The target was an isochorismatase-like domain-containing protein from Bdelloidea.

Its sequence: MSSKVDISTTTTLIVIDVQKGFRDEQYWGGHRCTPDLEQNITKLLTGFRKAHLPIIHVKHDSIIPTSPLRPSNAGNEIEDYAKPLATNNEPLLHKSVNSAFIGTDLEKRLREQGTSTLVIVGYTTNHCCETTARMANNLGFNVFFVRDATATFDRHFEGKTIKANEVHFNTLATLNEEFATIITSQEILEAITKL

The starting nanobody, numbered sequentially along the chain: EVQLVESGGGLVQPGRSLTLSCAASGFTVSTKVMGWYRQAPGKQRELVAAISNYGTGYADSVKGRFTISRDNAKNSIYLQMNSLRPEDTALYYCAIIPPWHSSSPGGPNARYWGQGTQVTVSS

This is the structural model for those sequences.
Amino acid sequence: MSSKVDISTTTTLIVIDVQKGFRDEQYWGGHRCTPDLEQNITKLLTGFRKAHLPIIHVKHDSIIPTSPLRPSNAGNEIEDYAKPLATNNEPLLHKSVNSAFIGTDLEKRLREQGTSTLVIVGYTTNHCCETTARMANNLGFNVFFVRDATATFDRHFEGKTIKANEVHFNTLATLNEEFATIITSQEILEAITKL
Amino acid sequence: EVQLVESGGGLVQPGRSLTLSCAASGFTVSTKVMGWYRQAPGKQRELVAAISNYGTGYADSVKGRFTISRDNAKNSIYLQMNSLRPEDTALYYCAIIPPWHSSSPGGPNARYWGQGTQVTVSS
Repeated sequence: MSSKVDISTTTTLIVIDVQKGFRDEQYWGGHRCTPDLEQNITKLLTGFRKAHLPIIHVKHDSIIPTSPLRPSNAGNEIEDYAKPLATNNEPLLHKSVNSAFIGTDLEKRLREQGTSTLVIVGYTTNHCCETTARMANNLGFNVFFVRDATATFDRHFEGKTIKANEVHFNTLATLNEEFATIITSQEILEAITKL
Repeated sequence: EVQLVESGGGLVQPGRSLTLSCAASGFTVSTKVMGWYRQAPGKQRELVAAISNYGTGYADSVKGRFTISRDNAKNSIYLQMNSLRPEDTALYYCAIIPPWHSSSPGGPNARYWGQGTQVTVSS
């Protein structure tokens, strides 16, 4: 089976906010979508490491006193399956707002290493992942947004519960073509093997 | 049906204390971020204190004087207000606060409110 996607050697994987605090689904609004999230992020990390493509990790350090993502809380810890690999140069950036570009040296790092293309995974589809994807596009990067390696939660609006899958799908739809190419982890992995 | 019922307000002299109570029904307070807001006449509503399983937070104007607490068995939250000042005069509301991913000046919009309880601080 051939990949429909050509990925360049100037591609960087951006792992956004894959932290233990997102295990408390009720805090974030209800059930999480993307049941294979952990498996797919693990495969992508393995694939990028084997292909010697750059990986940058982003961690949310909440300044909100009630947040599980505060640095002082256990929920701030990166999930074991998504931790930077110590024997590989995988920077870890800290942010306190939705965009991974704000308050970090992400853009500088990407420009210095010659990155043209970002592959975005992590939490949440419609907040930090979406904000970062939109900003990356405006900064001139090509963006792949990985539908089965991003996740969000149920949302409540005007007395209605919008299921996580619907929130996720709507976010994908509004990003598609204008800001990002929506893609699966398998498609990315297959494209990487052609390098 | 979600209900929040505040009580404990009243008229007090400066320097005195009050405890506000908020009885919740239709949901479990320990699964939510709960907060106290206040609104003085002609002013915008402001977040005063918030509590979740992960911590508490306070507006700078009340830090050190007010304490938010929760009694999960009674499904209630409280606001202990010490060293009250005339500028604390306001209608105080209990609320459910949605979670945030990042900080914003002004705080989040709450989804559910009680009717409020009046606190008046004057000599």

All the structures and binding effects here were predicted by computer rather than measured.

The first design carried W100→T, in the binder's CDR3, where the tryptophan only grazed target W28. Put simply, W100→T was predicted to make this binder stick far less tightly. The variant had no reliable pose, and the loss of so faint a contact hardly explained the drop. The starting nanobody remained the baseline, the best design so far, on which each new mutation was made.

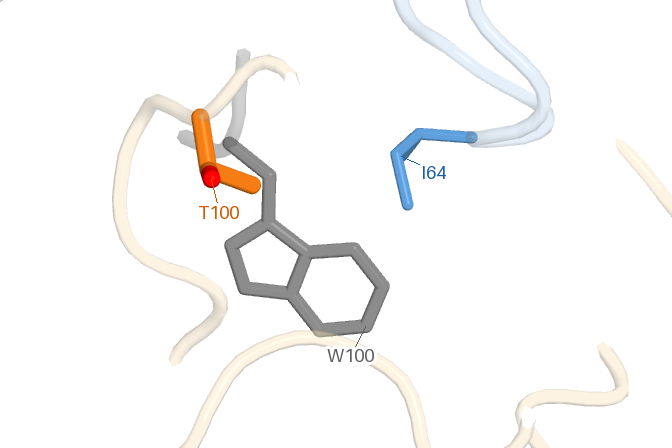
W100→T near target I64, with the old side chain in gray, the new one in orange and target residues in blue. Dashes in these pictures mark polar contacts in a single prediction; the text counts only contacts that most of the models share.

Next came G57→K in CDR2, at a glycine that brushed P65 in a target loop. The short version for G57→K: likely worse binding, by the prediction, so it was dropped. No dependable complex emerged. Perhaps a long, charged side chain fitted poorly beside that loop, or the binder needed glycine's flexible backbone there.

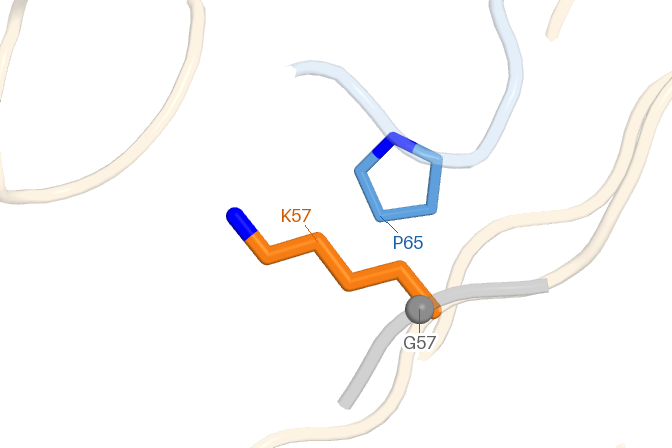
G57→K beside target P65.

Back in CDR3, H101→F replaced a histidine that had no consistent contact with the target. This variant was expected to bind more tightly than the baseline, and it took over that role. The phenylalanine nestled among target F22, W28, H60, T124, H127 and C128, and its backbone hydrogen-bonded to H60. This pocket, rich in rings, probably suited a nonpolar aromatic side chain better than histidine, which is more costly to pull out of water.

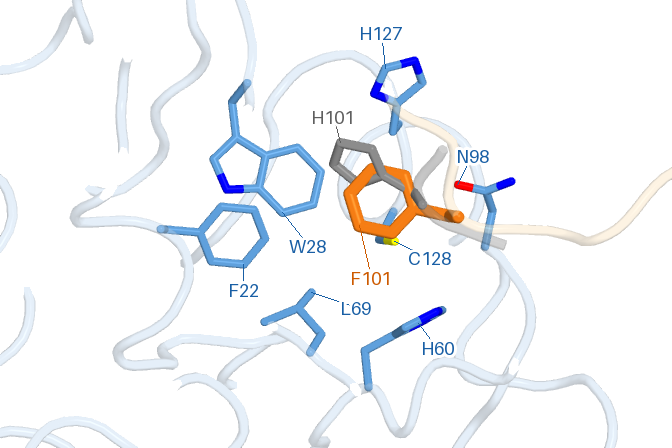
H101→F among target F22, W28, H60, L69, N98, H127 and C128.

F101→M then exchanged that ring, seated among F22, W28 and their neighbours on the target, for a flexible chain. Predicted engagement of the target waned sharply, and F101 stayed. The methionine variant could not be placed with confidence. Greasiness alone was apparently not enough, and the pocket seemed to favor a flat, rigid shape.

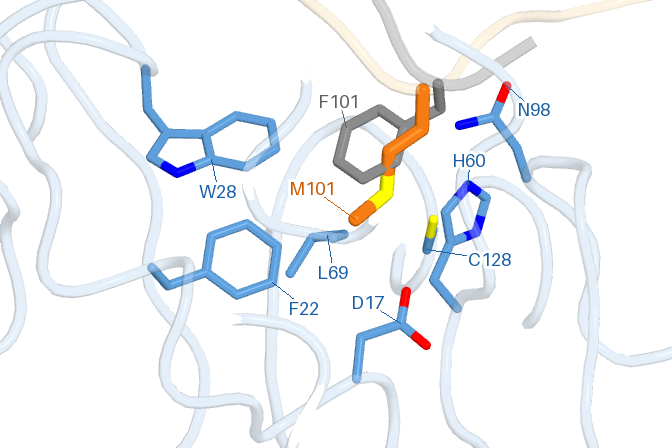
F101→M with target D17, F22, W28, H60, L69, N98 and C128.

One position earlier, W100→G removed a side chain that, in the current baseline, lay against target I64. For this variant, the computed affinity declined steeply, and the tryptophan was retained. There was no trustworthy pose to inspect. In this background, losing the I64 contact or loosening CDR3 may have been costly.

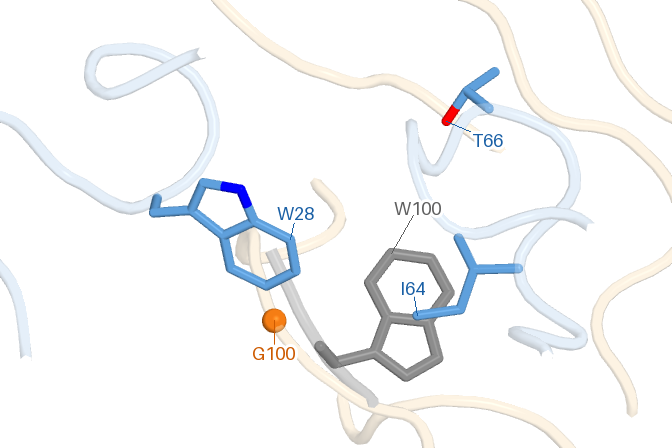
W100→G near target W28, I64 and T66.

The next design paired Y54→I with F101→L. In CDR2, Y54 hydrogen-bonded to target D24, rested against Y27, S67 and P68, and made a backbone hydrogen bond to N73, while F101 filled the aromatic pocket. Put simply, the pair made the modelled binder stick far less tightly, and neither mutation was kept. No clear binding position was found. Two rings had given way to branched aliphatic side chains at once, so the blame could not be divided.

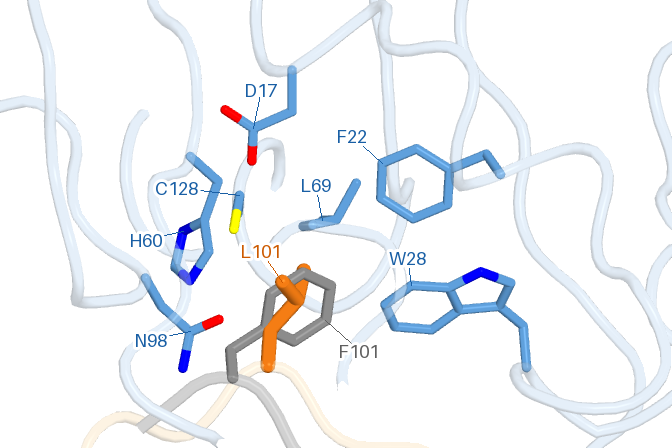
F101→L with target D17, F22, W28, H60, L69, N98 and C128.

Y54→R changed only the tyrosine, with its links to target D24, Y27 and the loop around P68. The short version: much worse predicted binding, and no change of baseline. Arginine formed a salt bridge with D24 and still touched Y27, but the binder shifted. Its L47 and A50 now met target P65, and its P99 backbone hydrogen-bonded to target Y27. Meanwhile, binder V33 lost target Y27 and T66, and binder S52 lost its hydrogen bond to T66. The new contacts apparently could not make up for the arrangement that tyrosine had supported.

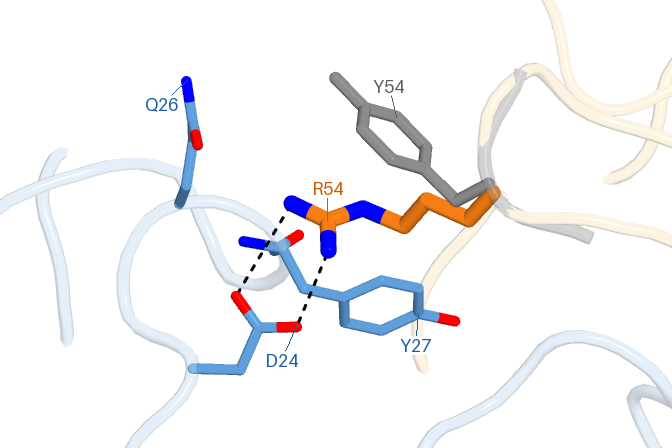
Y54→R with target D24, Q26 and Y27, the old binder laid onto the new pose.

Y54→G took away the same side chain, and with it both the hydroxyl for target D24 and the ring against Y27, S67 and P68. This variant was expected to bind far less tightly than the baseline and was set aside. It settled into no convincing pose. Together with the arginine result, that suggested a need for tyrosine's combination of broad packing and hydrogen bonding.

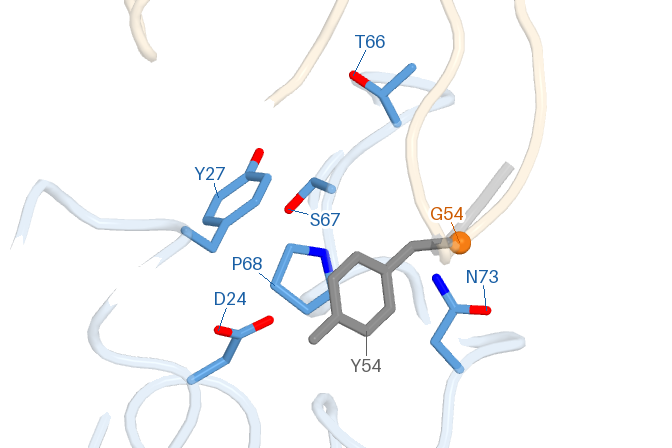
Y54→G laid onto the earlier pose, with target D24, Y27, T66, S67, P68 and N73.

Another design combined G55→K in CDR2 with S102→T in CDR3. The glycine lightly touched target P65 and T66, and the serine hydrogen-bonded to target N98. Modelled engagement waned greatly, so both were discarded. The binder's placement was uncertain. Either the lysine or threonine's extra methyl group might have crowded the interface, but neither was tested alone.

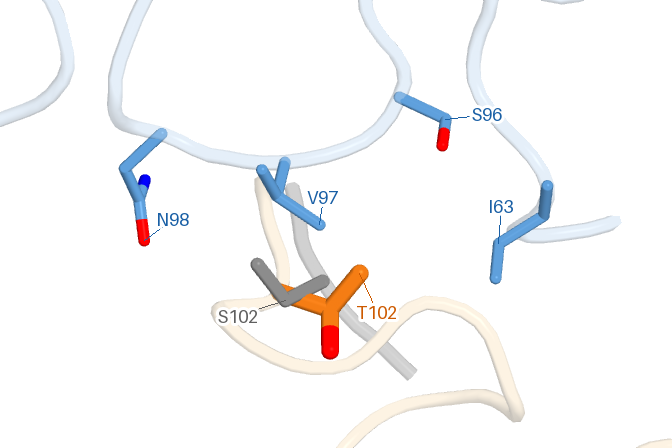
S102→T near target I63, S96, V97 and N98.

I51→N and Y54→M came together in CDR2, where the isoleucine skimmed target T66 and the tyrosine spanned D24, Y27 and the P68 loop. For this variant, predicted affinity declined heavily, and the baseline stood. No reliable complex was obtained. The result fitted the other losses of Y54, although a polar residue at 51, usually an inward-facing position in nanobodies, could also have contributed.

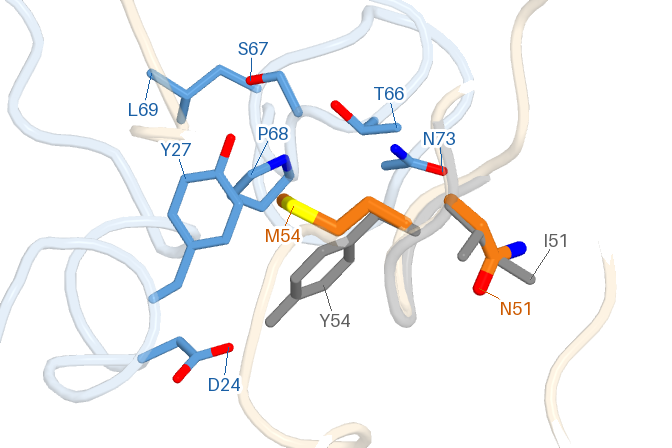
Y54→M and I51→N laid onto the earlier pose, with target D24, Y27, T66, S67, P68, L69 and N73.

R111→D reversed a charge in CDR3, where the arginine leaned on H156 in a target strand. Put simply, R111→D was predicted to make the binder stick far more tightly, and this became the baseline. The aspartate made only glancing contact with H156, so direct contacts did not explain the gain. A shorter, negative side chain may have improved the local electrostatics or the conformation of CDR3.

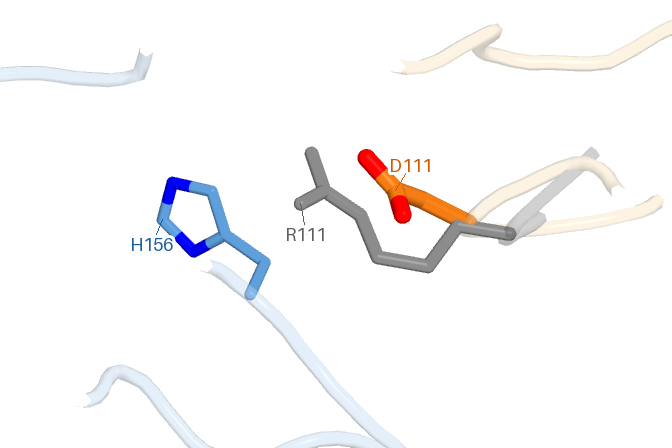
R111→D beside target H156.

S52→D altered a CDR2 serine that sat against target T66 and hydrogen-bonded to its backbone. The short version for S52→D: far worse computed binding, so the serine stayed. The variant had no well-defined pose. Aspartate is larger and charged, and cannot donate a hydrogen bond as serine can, which probably made it a poor partner for that stretch of backbone.

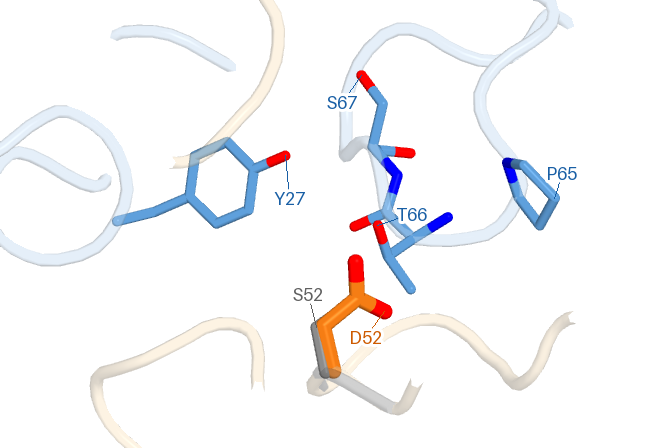
S52→D laid onto the earlier pose, with target Y27, P65, T66 and S67.

Then K32→R in CDR1 was combined with W100→G in CDR3. The lysine grazed target Q26 and H156, and the tryptophan rested on target I64. This variant was expected to bind more tightly than the baseline, and both mutations were carried forward. R32 brushed the same residues as the lysine had, and G100 only skimmed target W28 and I64, so the contacts offered little explanation. The same glycine had been very damaging earlier, but the binder now also carried D111 and R32.

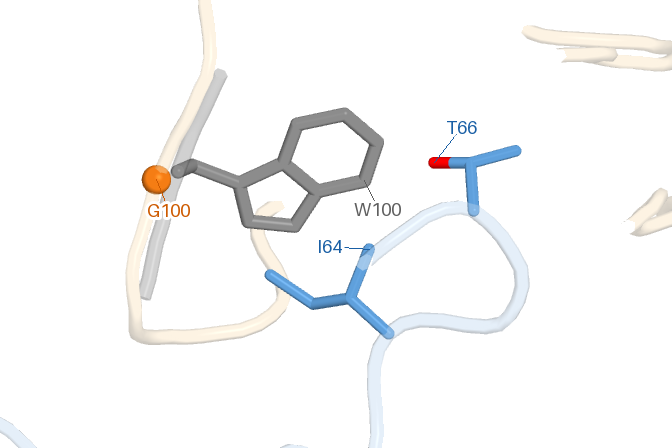
W100→G near target I64 and T66.

R32→K restored the lysine, where arginine had lightly touched target Q26 and H156. Predicted engagement persisted essentially unchanged, and the baseline kept R32. The lysine made faint contact with target Q26, G29 and H156. This separated the previous pair: the gain seemed to come from W100→G. Its effect apparently depended on having D111, perhaps because the two positions jointly shaped CDR3.

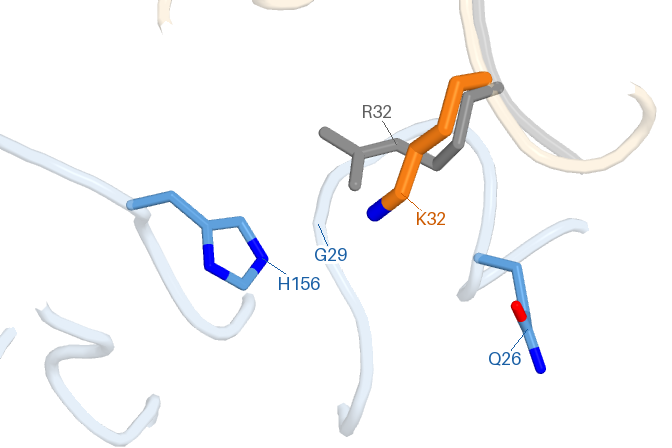
R32→K near target Q26, G29 and H156.

G100→L added a hydrophobic side chain where glycine had scarcely reached target W28 and I64. For this variant, the computed affinity held about steady, and G100 remained. Leucine merely brushed I64. In this background, position 100 seemed to contribute little through direct packing.

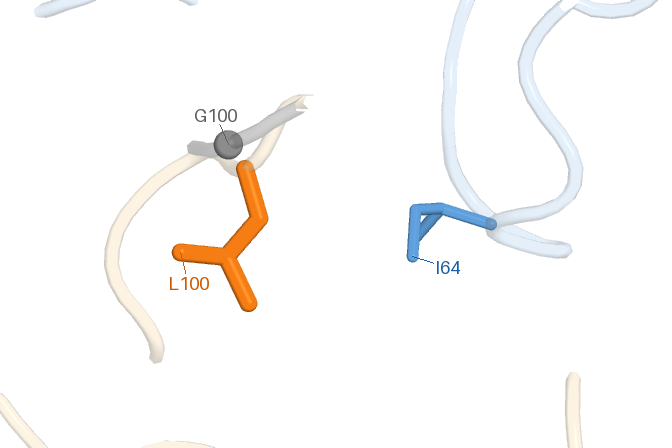
G100→L beside target I64.

The best design overall carried K32→R, W100→G, H101→F and R111→D. It was predicted to bind far better than the starting nanobody, with a confidently modelled interface.

Its sequence: EVQLVESGGGLVQPGRSLTLSCAASGFTVSTRVMGWYRQAPGKQRELVAAISNYGTGYADSVKGRFTISRDNAKNSIYLQMNSLRPEDTALYYCAIIPPGFSSSPGGPNADYWGQGTQVTVSS

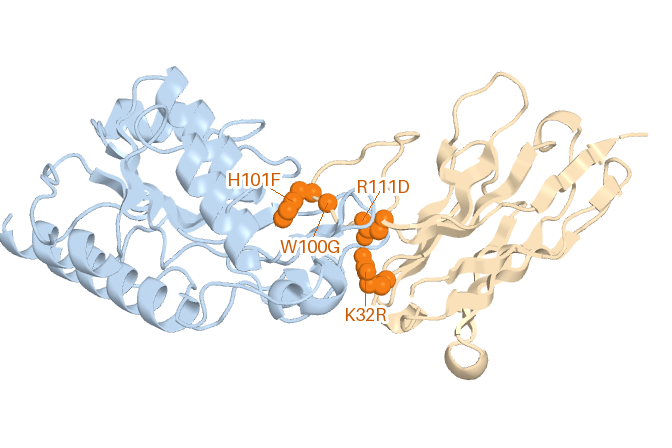
The whole final complex, with the target in pale blue, the binder in pale orange and the side chains that differ from the start as orange spheres.

So what did this target want from a binder? The predictions favored two aromatic anchors. One was phenylalanine at binder position 101, in the pocket formed by target F22, W28, H60, L69, T124, H127 and C128. The other was tyrosine at 54, hydrogen-bonded to target D24 and lying against Y27, S67 and P68. Small serines at 52 and 102 supplied hydrogen bonds to the target's T66 backbone and to N98. Binder T31, V33 and P99, which were never varied, added packing against target Q26, Y27, W28 and T66.

Near target H156, the predictions strongly preferred aspartate to arginine at binder position 111. With that in place, glycine or leucine served at 100, and either lysine or arginine at 32. They argued against replacing either aromatic anchor, putting aspartate at 52 or lysine at 57, and combining lysine at 55 with threonine at 102. They also penalized shrinking W100 while R111 was present, a reminder that a mutation rejected in one background can be worth revisiting in another.